The target is phosphoribosylaminoimidazole-succinocarboxamide synthase 1.

Target sequence: MTTRRKKIYEGKAKILYEGPEPGTLIQYFKDDATAFNAQKKAILEGKGVINNRISEYIMTRLNGIGVQNHFIRRLNLREQLIKEVEIVPLEVVVRNIAAGSIATRLGLTEGQPLPRSIIEFYYKDDKLGDPMVTEEHITAFNWAATQEIDDMMAMALRVNDYLSGLFAGVGITLVDFKVEFGRVYEGDFSRVILADEISPDSCRLWDTVTNEKLDKDRFRRDLGNVIESYTEVARRLGIMKEMPTVIQGGVH

Starting nanobody, numbered sequentially along its chain: DVQLVESGGGLVQPGGSLRLSCAYSGSTSGLTNVDWYRQAPGKERELVAGILLTGVIYADSTNYADSVKGRFTISRDSAKNTVYLQMNSLKPEDTAVYYCNALEPDEEYLYEYWGQGTQVTVSS

Predicted structure:
Amino acid sequence: MTTRRKKIYEGKAKILYEGPEPGTLIQYFKDDATAFNAQKKAILEGKGVINNRISEYIMTRLNGIGVQNHFIRRLNLREQLIKEVEIVPLEVVVRNIAAGSIATRLGLTEGQPLPRSIIEFYYKDDKLGDPMVTEEHITAFNWAATQEIDDMMAMALRVNDYLSGLFAGVGITLVDFKVEFGRVYEGDFSRVILADEISPDSCRLWDTVTNEKLDKDRFRRDLGNVIESYTEVARRLGIMKEMPTVIQGGVH
Amino acid sequence: DVQLVESGGGLVQPGGSLRLSCAYSGSTSGLTNVDWYRQAPGKERELVAGILLTGVIYADSTNYADSVKGRFTISRDSAKNTVYLQMNSLKPEDTAVYYCNALEPDEEYLYEYWGQGTQVTVSS
């Protein structure tokens, strides 16, 4: 027996296919890694499998504390069933410690604690390189309404509080993370919910004692051991157990 | 274009063992993973175990439902285009039709291939 589901959208690390029921999609997790507006590319075998499990773990728990999101369930190693949403064309970043673009933009030292958690908005447009935008830009161009911005900010800060505690409990510092939002419609009303994923691809995660990077910065900076580090995050969260890592190829 | 054929089902006593086989054939170079599902009478089809077909073994190339961890082992023989499910310490709750499933992502579609299923009955 064969079924087929039409591809709706292909992103850098994920593909969206038609879901089995109206109002659902299948989110397929690729092994593709990209950085610097797609100028750096690689295939990191197994990345999608690890991120699928990490995002399932986090999104499930966020639903349990009232942070609504598109995750319904994990289907297998590479697929999730998700709610279909109208994507808000923004990336919402919460920063706790100076790293990445905030450090270069504001002349901060990497690792410097910020005075408080800072929310930044970026407009999703690959041709423009996802530029940083203000709330004035967002409302003036009607990318989101004022109430939607307030809701996204409130949810992003709740995610930040939850993730900071979750990771601190396993010896990991949450430096920053990116989330995306989508609209869902129920009759005459709409609301924003979390979309996309939360994983080492979308967070900066440092070992609290050593400051070792356990996230996509290892790919960005050619530090090696990217998959090993993503696996370590999953292991510390208790969602992956240690497995034999011996590669079998006969007698060598 | 891709065909999956399950075999190795049957009747077994509690505590016994069976090995299921899923042979995949046709245009199989695009397949990314193979999963075993099962469906007991009156229940929804559920994932049992999965394995990646691509790459070398690294972190978590296999996946298991909690109810079968430690008892079931999924493996592959790429030379024979076959995925195995070794089922040990079988329980009456493992009684179901077992289905093999494979995925093929394409430029326009995600293709899902299913076998016809093989019956496993665990009964004293």
């Amino acid at each position: 027996m064969t079924t087929r589901r039409k591809k709706i959208y292909e992103g850098k690390a994920k593909i969206l296919y038609e879901g089995p029921e109206p109002g659902t999609l299948i989110q397929y997790f690729k092994d593709d890694a990209t950085a610097f507006n797609a100028q750096k590319k690689a295939i990191l075998e197994g990345k999608g499998v690890i991120n699928n499990r990490i995002s399932e773990y986090i999104m499930t728990r966020l639903n349990g504390i009232g942070v609504q999101n598109h995750f319904i369930r994990r289907l297998n190693l590479r697929e999730q069933l998700i709610k279909e949403v109208e994507i808000v064309p923004l990336e919402v970043v919460v920063r706790n410690i100076a790293a990445g673009s905030i450090a270069t933009r504001l002349g901060l030292t990497e690792g410097q604690p910020l005075p408080r958690s800072i929310i930044e908005f970026y407009y999703k447009d690959d041709k423009l390189g996802d530029p940083m935008v203000t709330e004035e830009h967002i409302t003036a161009f009607n990318w989101a309404a004022t109430q939607e911005i307030d809701d996204m900010m409130a949810m992003a800060l709740r995610v930040n509080d939850y993730l900071s505690g979750l990771f601190a409990g396993v010896g990991i510092t949450l430096v920053d993370f990116k989330v995306e939002f989508g609209r869902v419609y129920e009759g005459d009303f709409s609301r924003v919910i979390l979309a996309d994923e939360i994983s080492p691809d979308s967070c900066r995660l440092w070992d609290t004692v050593t400051n070792e990077k356990l996230d996509k910065d290892r790919f960005r900076r050619d530090l090696g051991n990217v998959i090993e580090s993503y696996t370590e995050v999953a292991r510390r969260l208790g969602i992956m157990k240690e497995m034999p890592t011996v590669i079998q190829g006969g007698v060598h | 274009d891709v065909q999956l054929v399950e075999s190795g089902g049957g009747l077994v006593q509690p505590g016994g063992s069976l090995r299921l086989s899923c042979a995949y054939s046709g245009s199989t170079s695009g397949l990314t993973n193979v999963d075993w599902y099962r469906q007991a009478p009156g229940k929804e089809r559920e994932l049992v175990a999965g394995i990646l077909l691509t790459g070398v073994i690294y972190a978590d190339s296999t996946n298991y439902a909690d109810s079968v961890k430690g008892r079931f082992t999924i493996s592959r023989d790429s030379a024979k285009n076959t995925v195995y499910l070794q089922m040990n310490s079988l329980k009456p709750e493992d009684t179901a039709v077992y289905y093999c499933n494979a995925l093929e992502p394409d430029e326009e579609y995600l293709y899902e291939y299913w076998g016809q299923g093989t019956q496993v009955t665990v009964s004293s």

All structures and effects are computed, not measured, with each effect coming from a comparison of modelled interfaces.

Round 1. With the starting nanobody as the reference, what does L110I in CDR3 do?

Prediction: The mutation is predicted to be harmless, but brings no gain and is not kept. Like leucine, Ile110 forms a backbone hydrogen bond with target Arg5 and rests against target Tyr17, and it also reaches target Tyr28. This aromatic patch seems to accept either branched hydrophobic side chain.

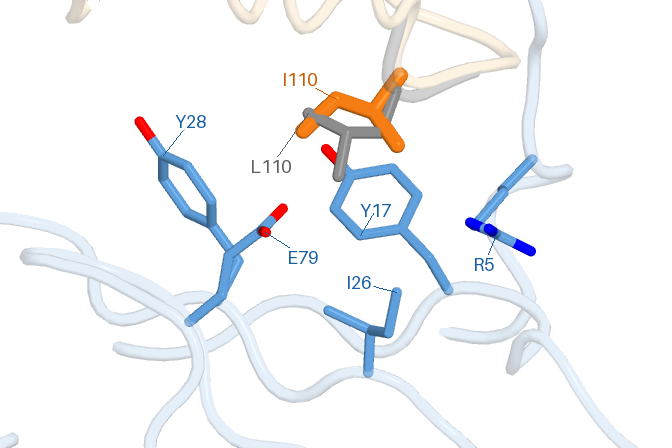
L110I near target Arg5, Tyr17 and Tyr28, with the old side chain in gray, the new one in orange and target residues in blue. The close-ups each come from a single predicted structure, whose polar contacts are dashed; the text follows the consensus of the predictions, so the two can differ.

Round 2. How does T32I in CDR1 affect binding?

Prediction: Predicted binding is weaker, so Thr32 stays. The threonine only grazes target Tyr28, whereas isoleucine packs against it. That added contact does not explain the loss, and it shows that more packing need not make a better design.

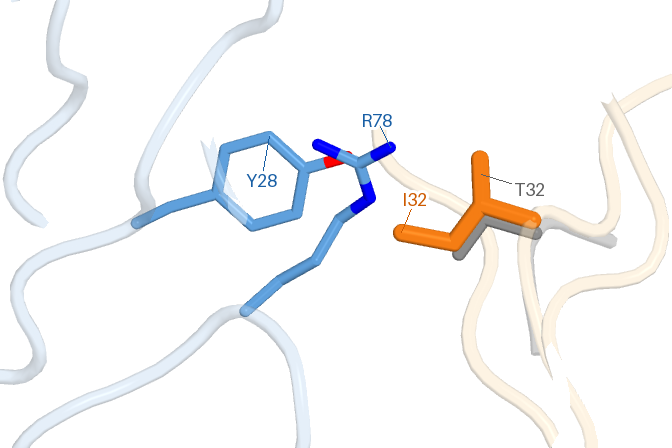
T32I beside target Tyr28 and Arg78.

Round 3. What happens when D35G in CDR1 is combined with Y113N in CDR3?

Prediction: The pair is predicted to be very harmful and is dropped. In the reference, binder Asp35 lightly touches target Asn76 and Leu77, while binder Tyr113 lies against target Thr2. The variant cannot be placed reliably on the target, so its contacts are unknown. Glycine may loosen the nanobody's fold, or the tyrosine ring may be missed, but the two effects cannot be separated.

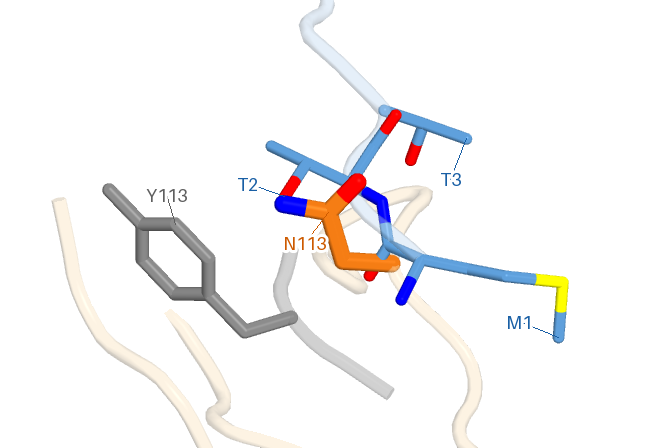
Y113N, laid onto the reference pose, with target Met1, Thr2 and Thr3.

Round 4. What is the effect of N33D in CDR1?

Prediction: This variant is predicted to bind more tightly and becomes the reference. Binder Asn33 has no lasting contact with the target, but Asp33 settles against Arg78 in a target loop and forms a salt bridge with it. Asparagine and aspartate are almost the same size, so the gain probably comes from placing a negative charge beside the positive arginine.

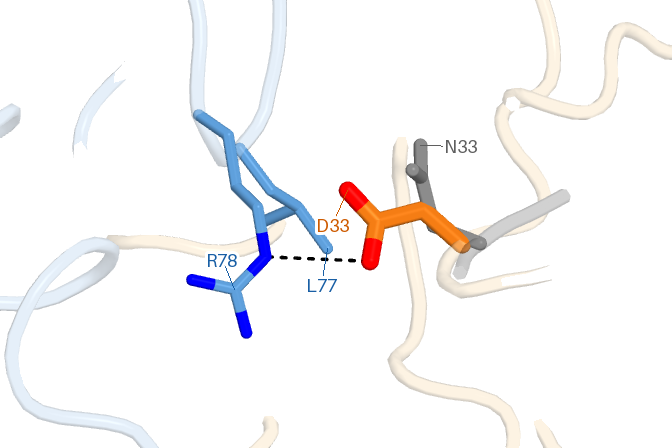
N33D next to target Leu77 and Arg78.

Round 5. How does the design respond to E112L in CDR3?

Prediction: The modelled interface deteriorates, and the reference stands. Binder Glu112 forms a salt bridge with target Arg5, although it also sits near the like charge of target Glu79. Leucine keeps the backbone hydrogen bond to target Thr3 but merely leans on Arg5. The pose shifts too: binder Tyr37 loses its hydrogen bonds to target Leu75 and Asn76, while binder Tyr58 meets target Ile227. A side chain with no polar group may be a poor match for this charged spot, even though it removes a repulsion.

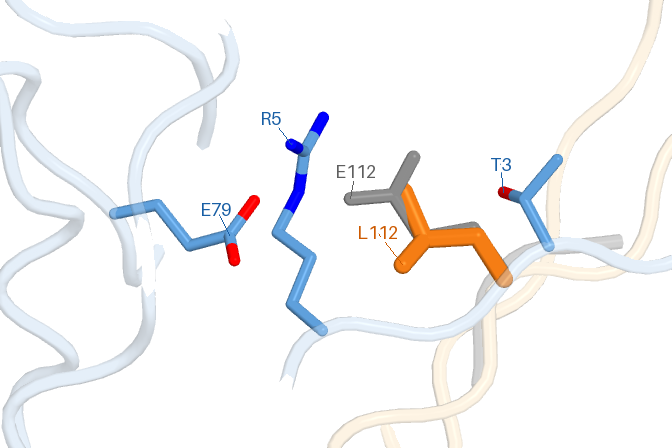
E112L among target Thr3, Arg5 and Glu79.

Round 6. What follows from V34M and D35H in CDR1, together with T54R in CDR2?

Prediction: Predicted binding is stronger, and all three mutations join N33D in the reference. Where Asp35 only brushes target Asn76 and Leu77, His35 packs against both and hydrogen bonds to the Leu77 backbone. Binder position 34 has no steady target contact before or after, and Arg54 just reaches target Glu45, which Thr54 does not. Elsewhere, binder Leu103 and Tyr109 gain packing on target Arg78 and Arg5, respectively, and binder Tyr37 loses its bond to the target Leu75 backbone. The histidine's closer fit is a plausible cause, but it is never tested alone.

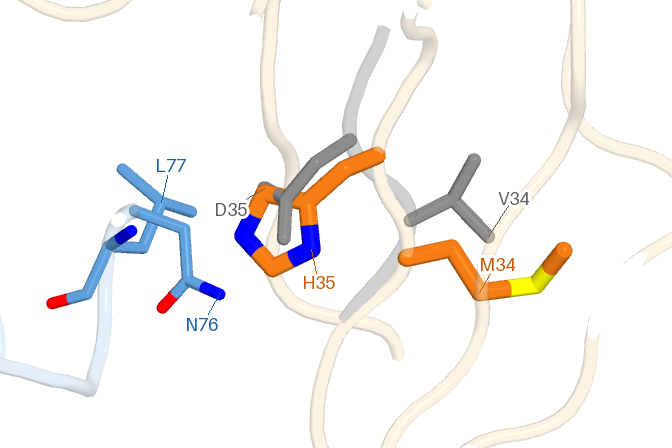
D35H and V34M with target Asn76 and Leu77.

Round 7. What do P105N and D106S do together in CDR3?

Prediction: The variant is predicted to bind more weakly and is set aside. Binder Pro105 rests on target Tyr28, whereas Asn105 makes only glancing contact with target Ile15, Tyr17 and Tyr28. Ser106 preserves the backbone hydrogen bond that Asp106 makes to target Lys7, and binder Thr62 gains contact with target Met240. Losing proline's nonpolar ring and rigidity could account for the result, though the serine may contribute.

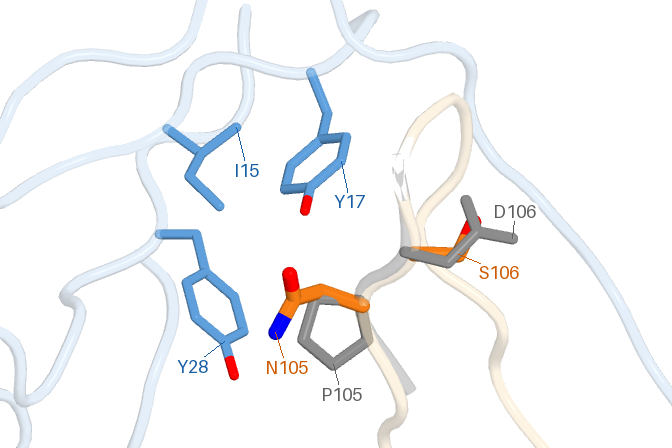
P105N and D106S, shown with target Ile15, Tyr17 and Tyr28.

Round 8. What does E107D in CDR3 mean for the interface?

Prediction: Predicted binding is essentially unchanged, and Glu107 remains. Both glutamate and aspartate hydrogen bond to target Lys7 through their own backbone, which probably explains why side-chain length matters little.

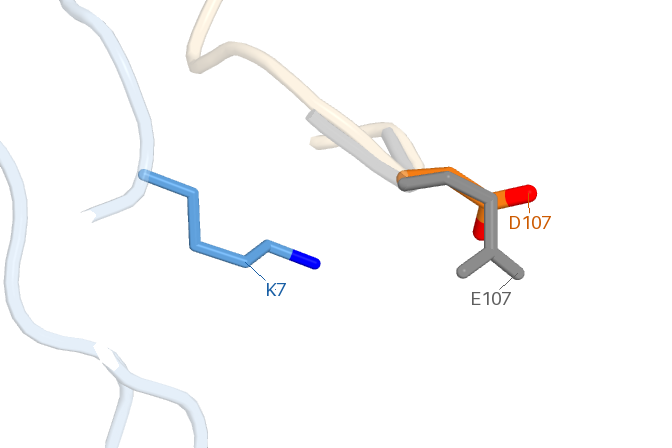
E107D beside target Lys7.

Round 9. How does the nanobody fare with G50S in CDR2 and Y109L in CDR3?

Prediction: The modelled interface deteriorates sharply, so neither mutation is kept. In the reference, binder Gly50 is just within reach of target Leu77, and binder Tyr109 lies along target Arg4, Arg5 and Lys6. No dependable pose emerges for the variant. Serine may crowd a place that suits glycine, or leucine may cover the target strand less well than a flat ring.

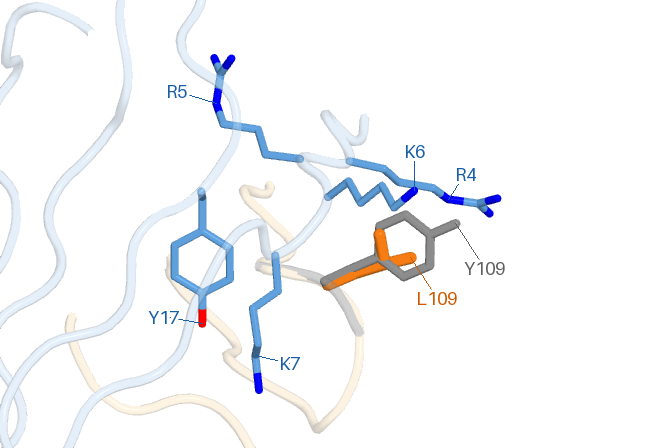
Y109L alongside target Arg4, Arg5 and Lys6.

Round 10. What comes of L110E in CDR3?

Prediction: This mutation is predicted to be harmful, and Leu110 stays. Glu110 retains the backbone bond to target Arg5 and the contact with target Tyr17, and even adds a salt bridge to Arg5. However, it gives up the packing that leucine has on target Tyr28 in this reference and brings a negative charge close to target Glu79. Binder Thr32, Tyr37 and Leu103 also lose their respective contacts with target Tyr28, Asn76 and Arg78, although Tyr37 regains its bond to target Leu75. Repulsion and lost hydrophobic contact appear to outweigh the salt bridge.

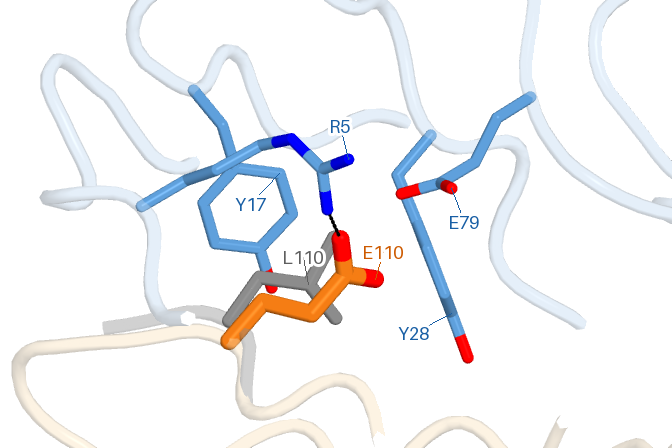
L110E among target Arg5, Tyr17, Tyr28 and Glu79.

Round 11. What happens with G50I in CDR2 plus D106S in CDR3?

Prediction: Predicted binding is far weaker, and the reference is retained. Binder Gly50 skims target Leu77 and the binder Asp106 backbone bonds to target Lys7, but the variant's placement is too uncertain to say what replaces these contacts. Both variants that lose Gly50 fare very badly, which suggests there is little room for a side chain there. Each carries a second mutation, so this remains an inference.

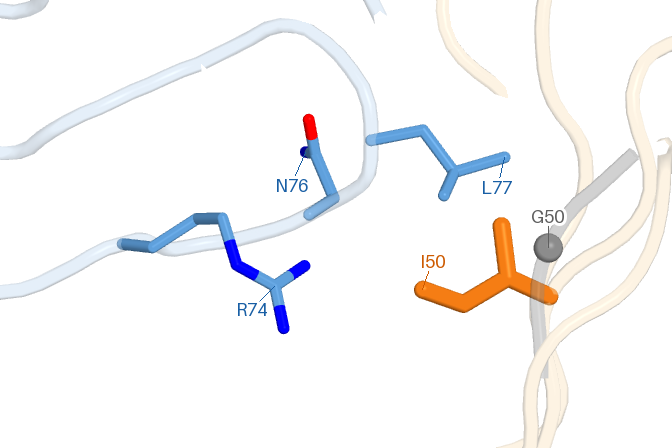
G50I near target Arg74, Asn76 and Leu77.

Round 12. How does Y109W in CDR3 compare with the reference?

Prediction: The modelled interface holds steady, and the mutation is not adopted. Tryptophan covers target Arg4, Arg5 and Lys6 as tyrosine does. Either aromatic side chain seems able to lie along these long basic residues, with no evident benefit from the larger ring system.

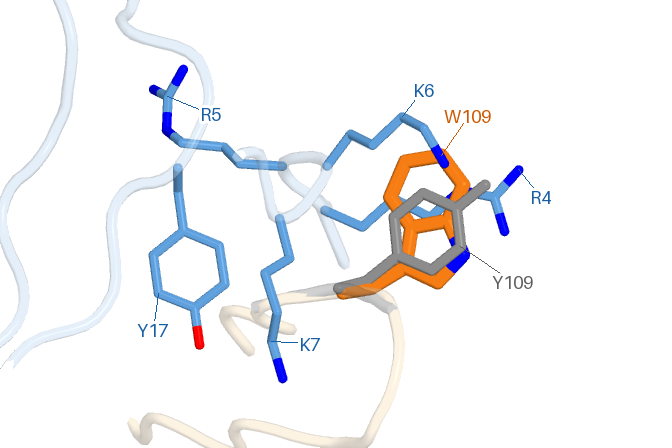
Y109W alongside target Arg4, Arg5 and Lys6.

Round 13. What results from pairing L103A with E112W in CDR3?

Prediction: The pair is predicted to be helpful and enters the reference. Binder Leu103 packs against target Arg78 and Glu79, whereas Ala103 scarcely reaches Glu79. Trp112 keeps the backbone bond to target Thr3 and gives up glutamate's salt bridge with target Arg5, but replaces the repulsion at Glu79 with packing and a hydrogen bond. Binder Trp114 gains a hydrogen bond to Thr3, while binder Thr32 loses one to target Tyr28.

Unlike the leucine of round 5, tryptophan has a ring NH to offer the target's carboxylate, which may explain their different fates. Alanine may also make room for the bulky ring, so the credit belongs to the pair.

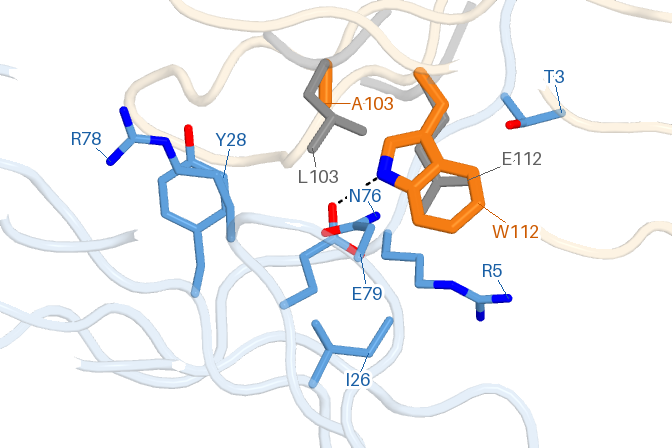
E112W and L103A with target Thr3, Arg5, Arg78 and Glu79.

Round 14. What is the effect of V56G in CDR2 combined with P105N in CDR3?

Prediction: The variant is predicted to bind much more weakly and is discarded. Binder Val56 sits against target Pro244, and binder Pro105 against target Ile15 and Tyr28. In their place, the Gly56 backbone hydrogen bonds to target Glu45, and Asn105 to target Tyr17. The nanobody shifts, gaining contacts that include a salt bridge from its Glu44 to target Arg73, but losing others, including the salt bridge that its Arg54 makes with Glu45 in the reference. The new polar contacts apparently fail to make up for the nonpolar packing, in line with round 7, although neither round isolates P105N.

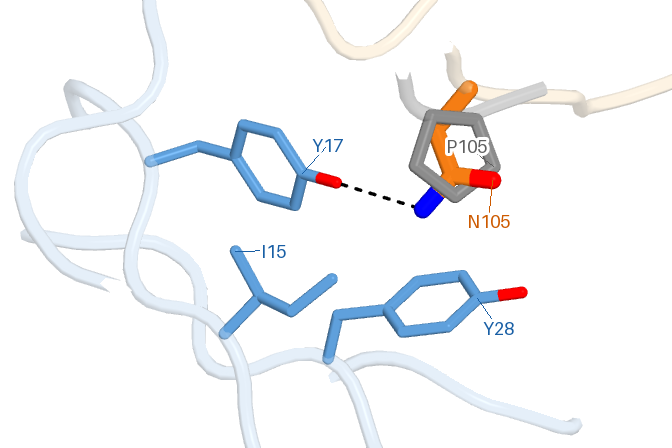
P105N near target Ile15, Tyr17 and Tyr28.

Round 15. What does E107D do now that the reference carries Ala103 and Trp112?

Prediction: It is again predicted to be harmless, with no advantage that would change the reference. The backbone bond from position 107 to target Lys7 persists. Binder Arg54 gains packing on target Glu45 and binder Tyr58 a hydrogen bond to target Thr231, without appreciable effect on predicted binding.

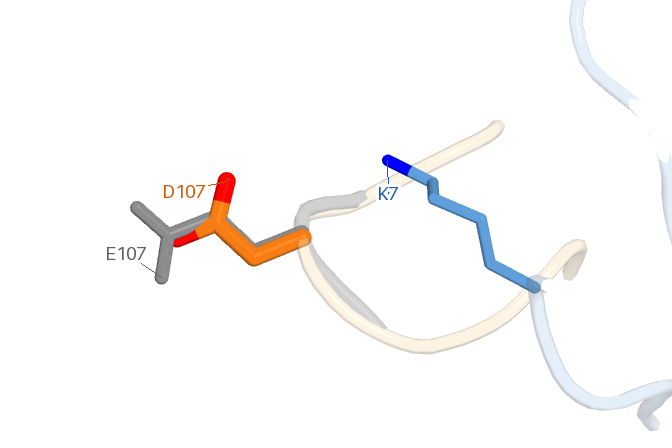
E107D with target Lys7.

Round 16. How do L110N and Y113E in CDR3 affect the design?

Prediction: The modelled interface deteriorates, and both mutations are left out. Asn110 keeps leucine's contacts with target Arg5 and Tyr17 but no longer lies against target Tyr28. It hydrogen bonds to target Glu79, while binder Trp112 loses its own bond to that residue. Glu113 packs against target Thr2 as tyrosine does and adds a hydrogen bond. Asparagine may simply take over tryptophan's partner while offering less hydrophobic surface, though losing the Tyr113 ring could matter too.

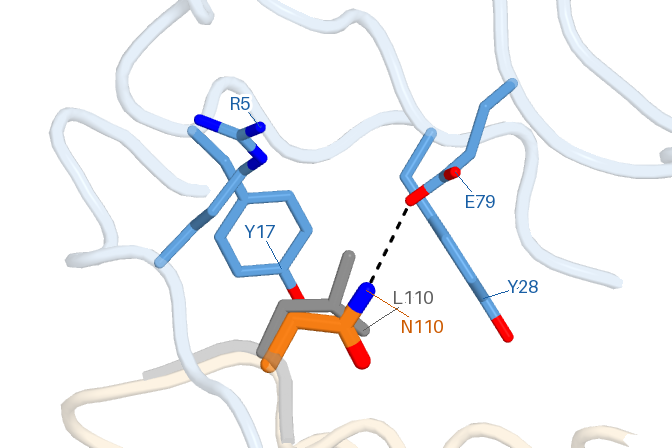
L110N among target Arg5, Tyr17, Tyr28 and Glu79.

The best design overall comes from round 13 and carries N33D, V34M, D35H, T54R, L103A and E112W. Its interface is modelled with confidence, and it is predicted to bind far more tightly than the starting nanobody.

Final sequence: DVQLVESGGGLVQPGGSLRLSCAYSGSTSGLTDMHWYRQAPGKERELVAGILLRGVIYADSTNYADSVKGRFTISRDSAKNTVYLQMNSLKPEDTAVYYCNAAEPDEEYLYWYWGQGTQVTVSS

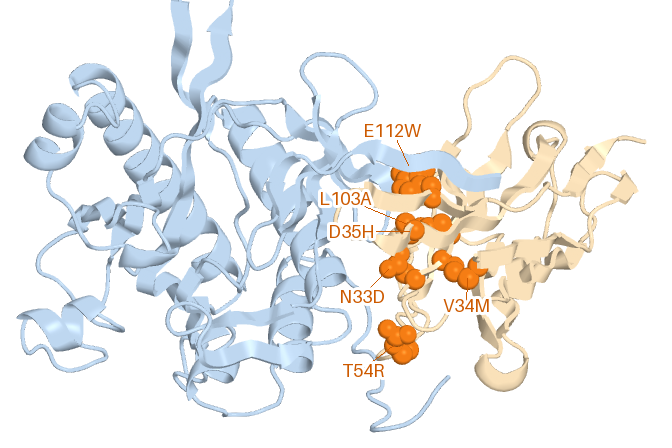
The whole final complex, with the target in pale blue, the binder in pale orange and side chains that differ from the start as orange spheres.

For this target, the predictions favor a binder whose residues 108, 110, 112 and 114 pair backbone to backbone with the target's N-terminal stretch, from Lys7 back to Met1. Along that pairing, they favor an aromatic residue at binder position 109, leucine or isoleucine at 110 against target Tyr17 and Tyr28, and tryptophan at 112 facing target Glu79, accompanied by alanine at 103. Position 107 accepts either acidic residue.

Beyond the strand, the favored binder offers Asp33 to target Arg78. It also presents His35 to target Asn76 and Leu77 and Arg54 to target Glu45, choices supported only as a group with Met34. Binder Pro105, Val56 and Tyr58 supply hydrophobic packing.

The predictions argue against isoleucine at binder position 32, glutamate at 110 and leucine at 112. With less certainty, because the mutations come in pairs, they also discourage glycine at 35, leucine at 109, asparagine at 110, and replacing Gly50, Val56, Pro105, Asp106 or Tyr113. A new salt bridge or hydrogen bond is worth judging together with the packing it costs and the charges that surround it.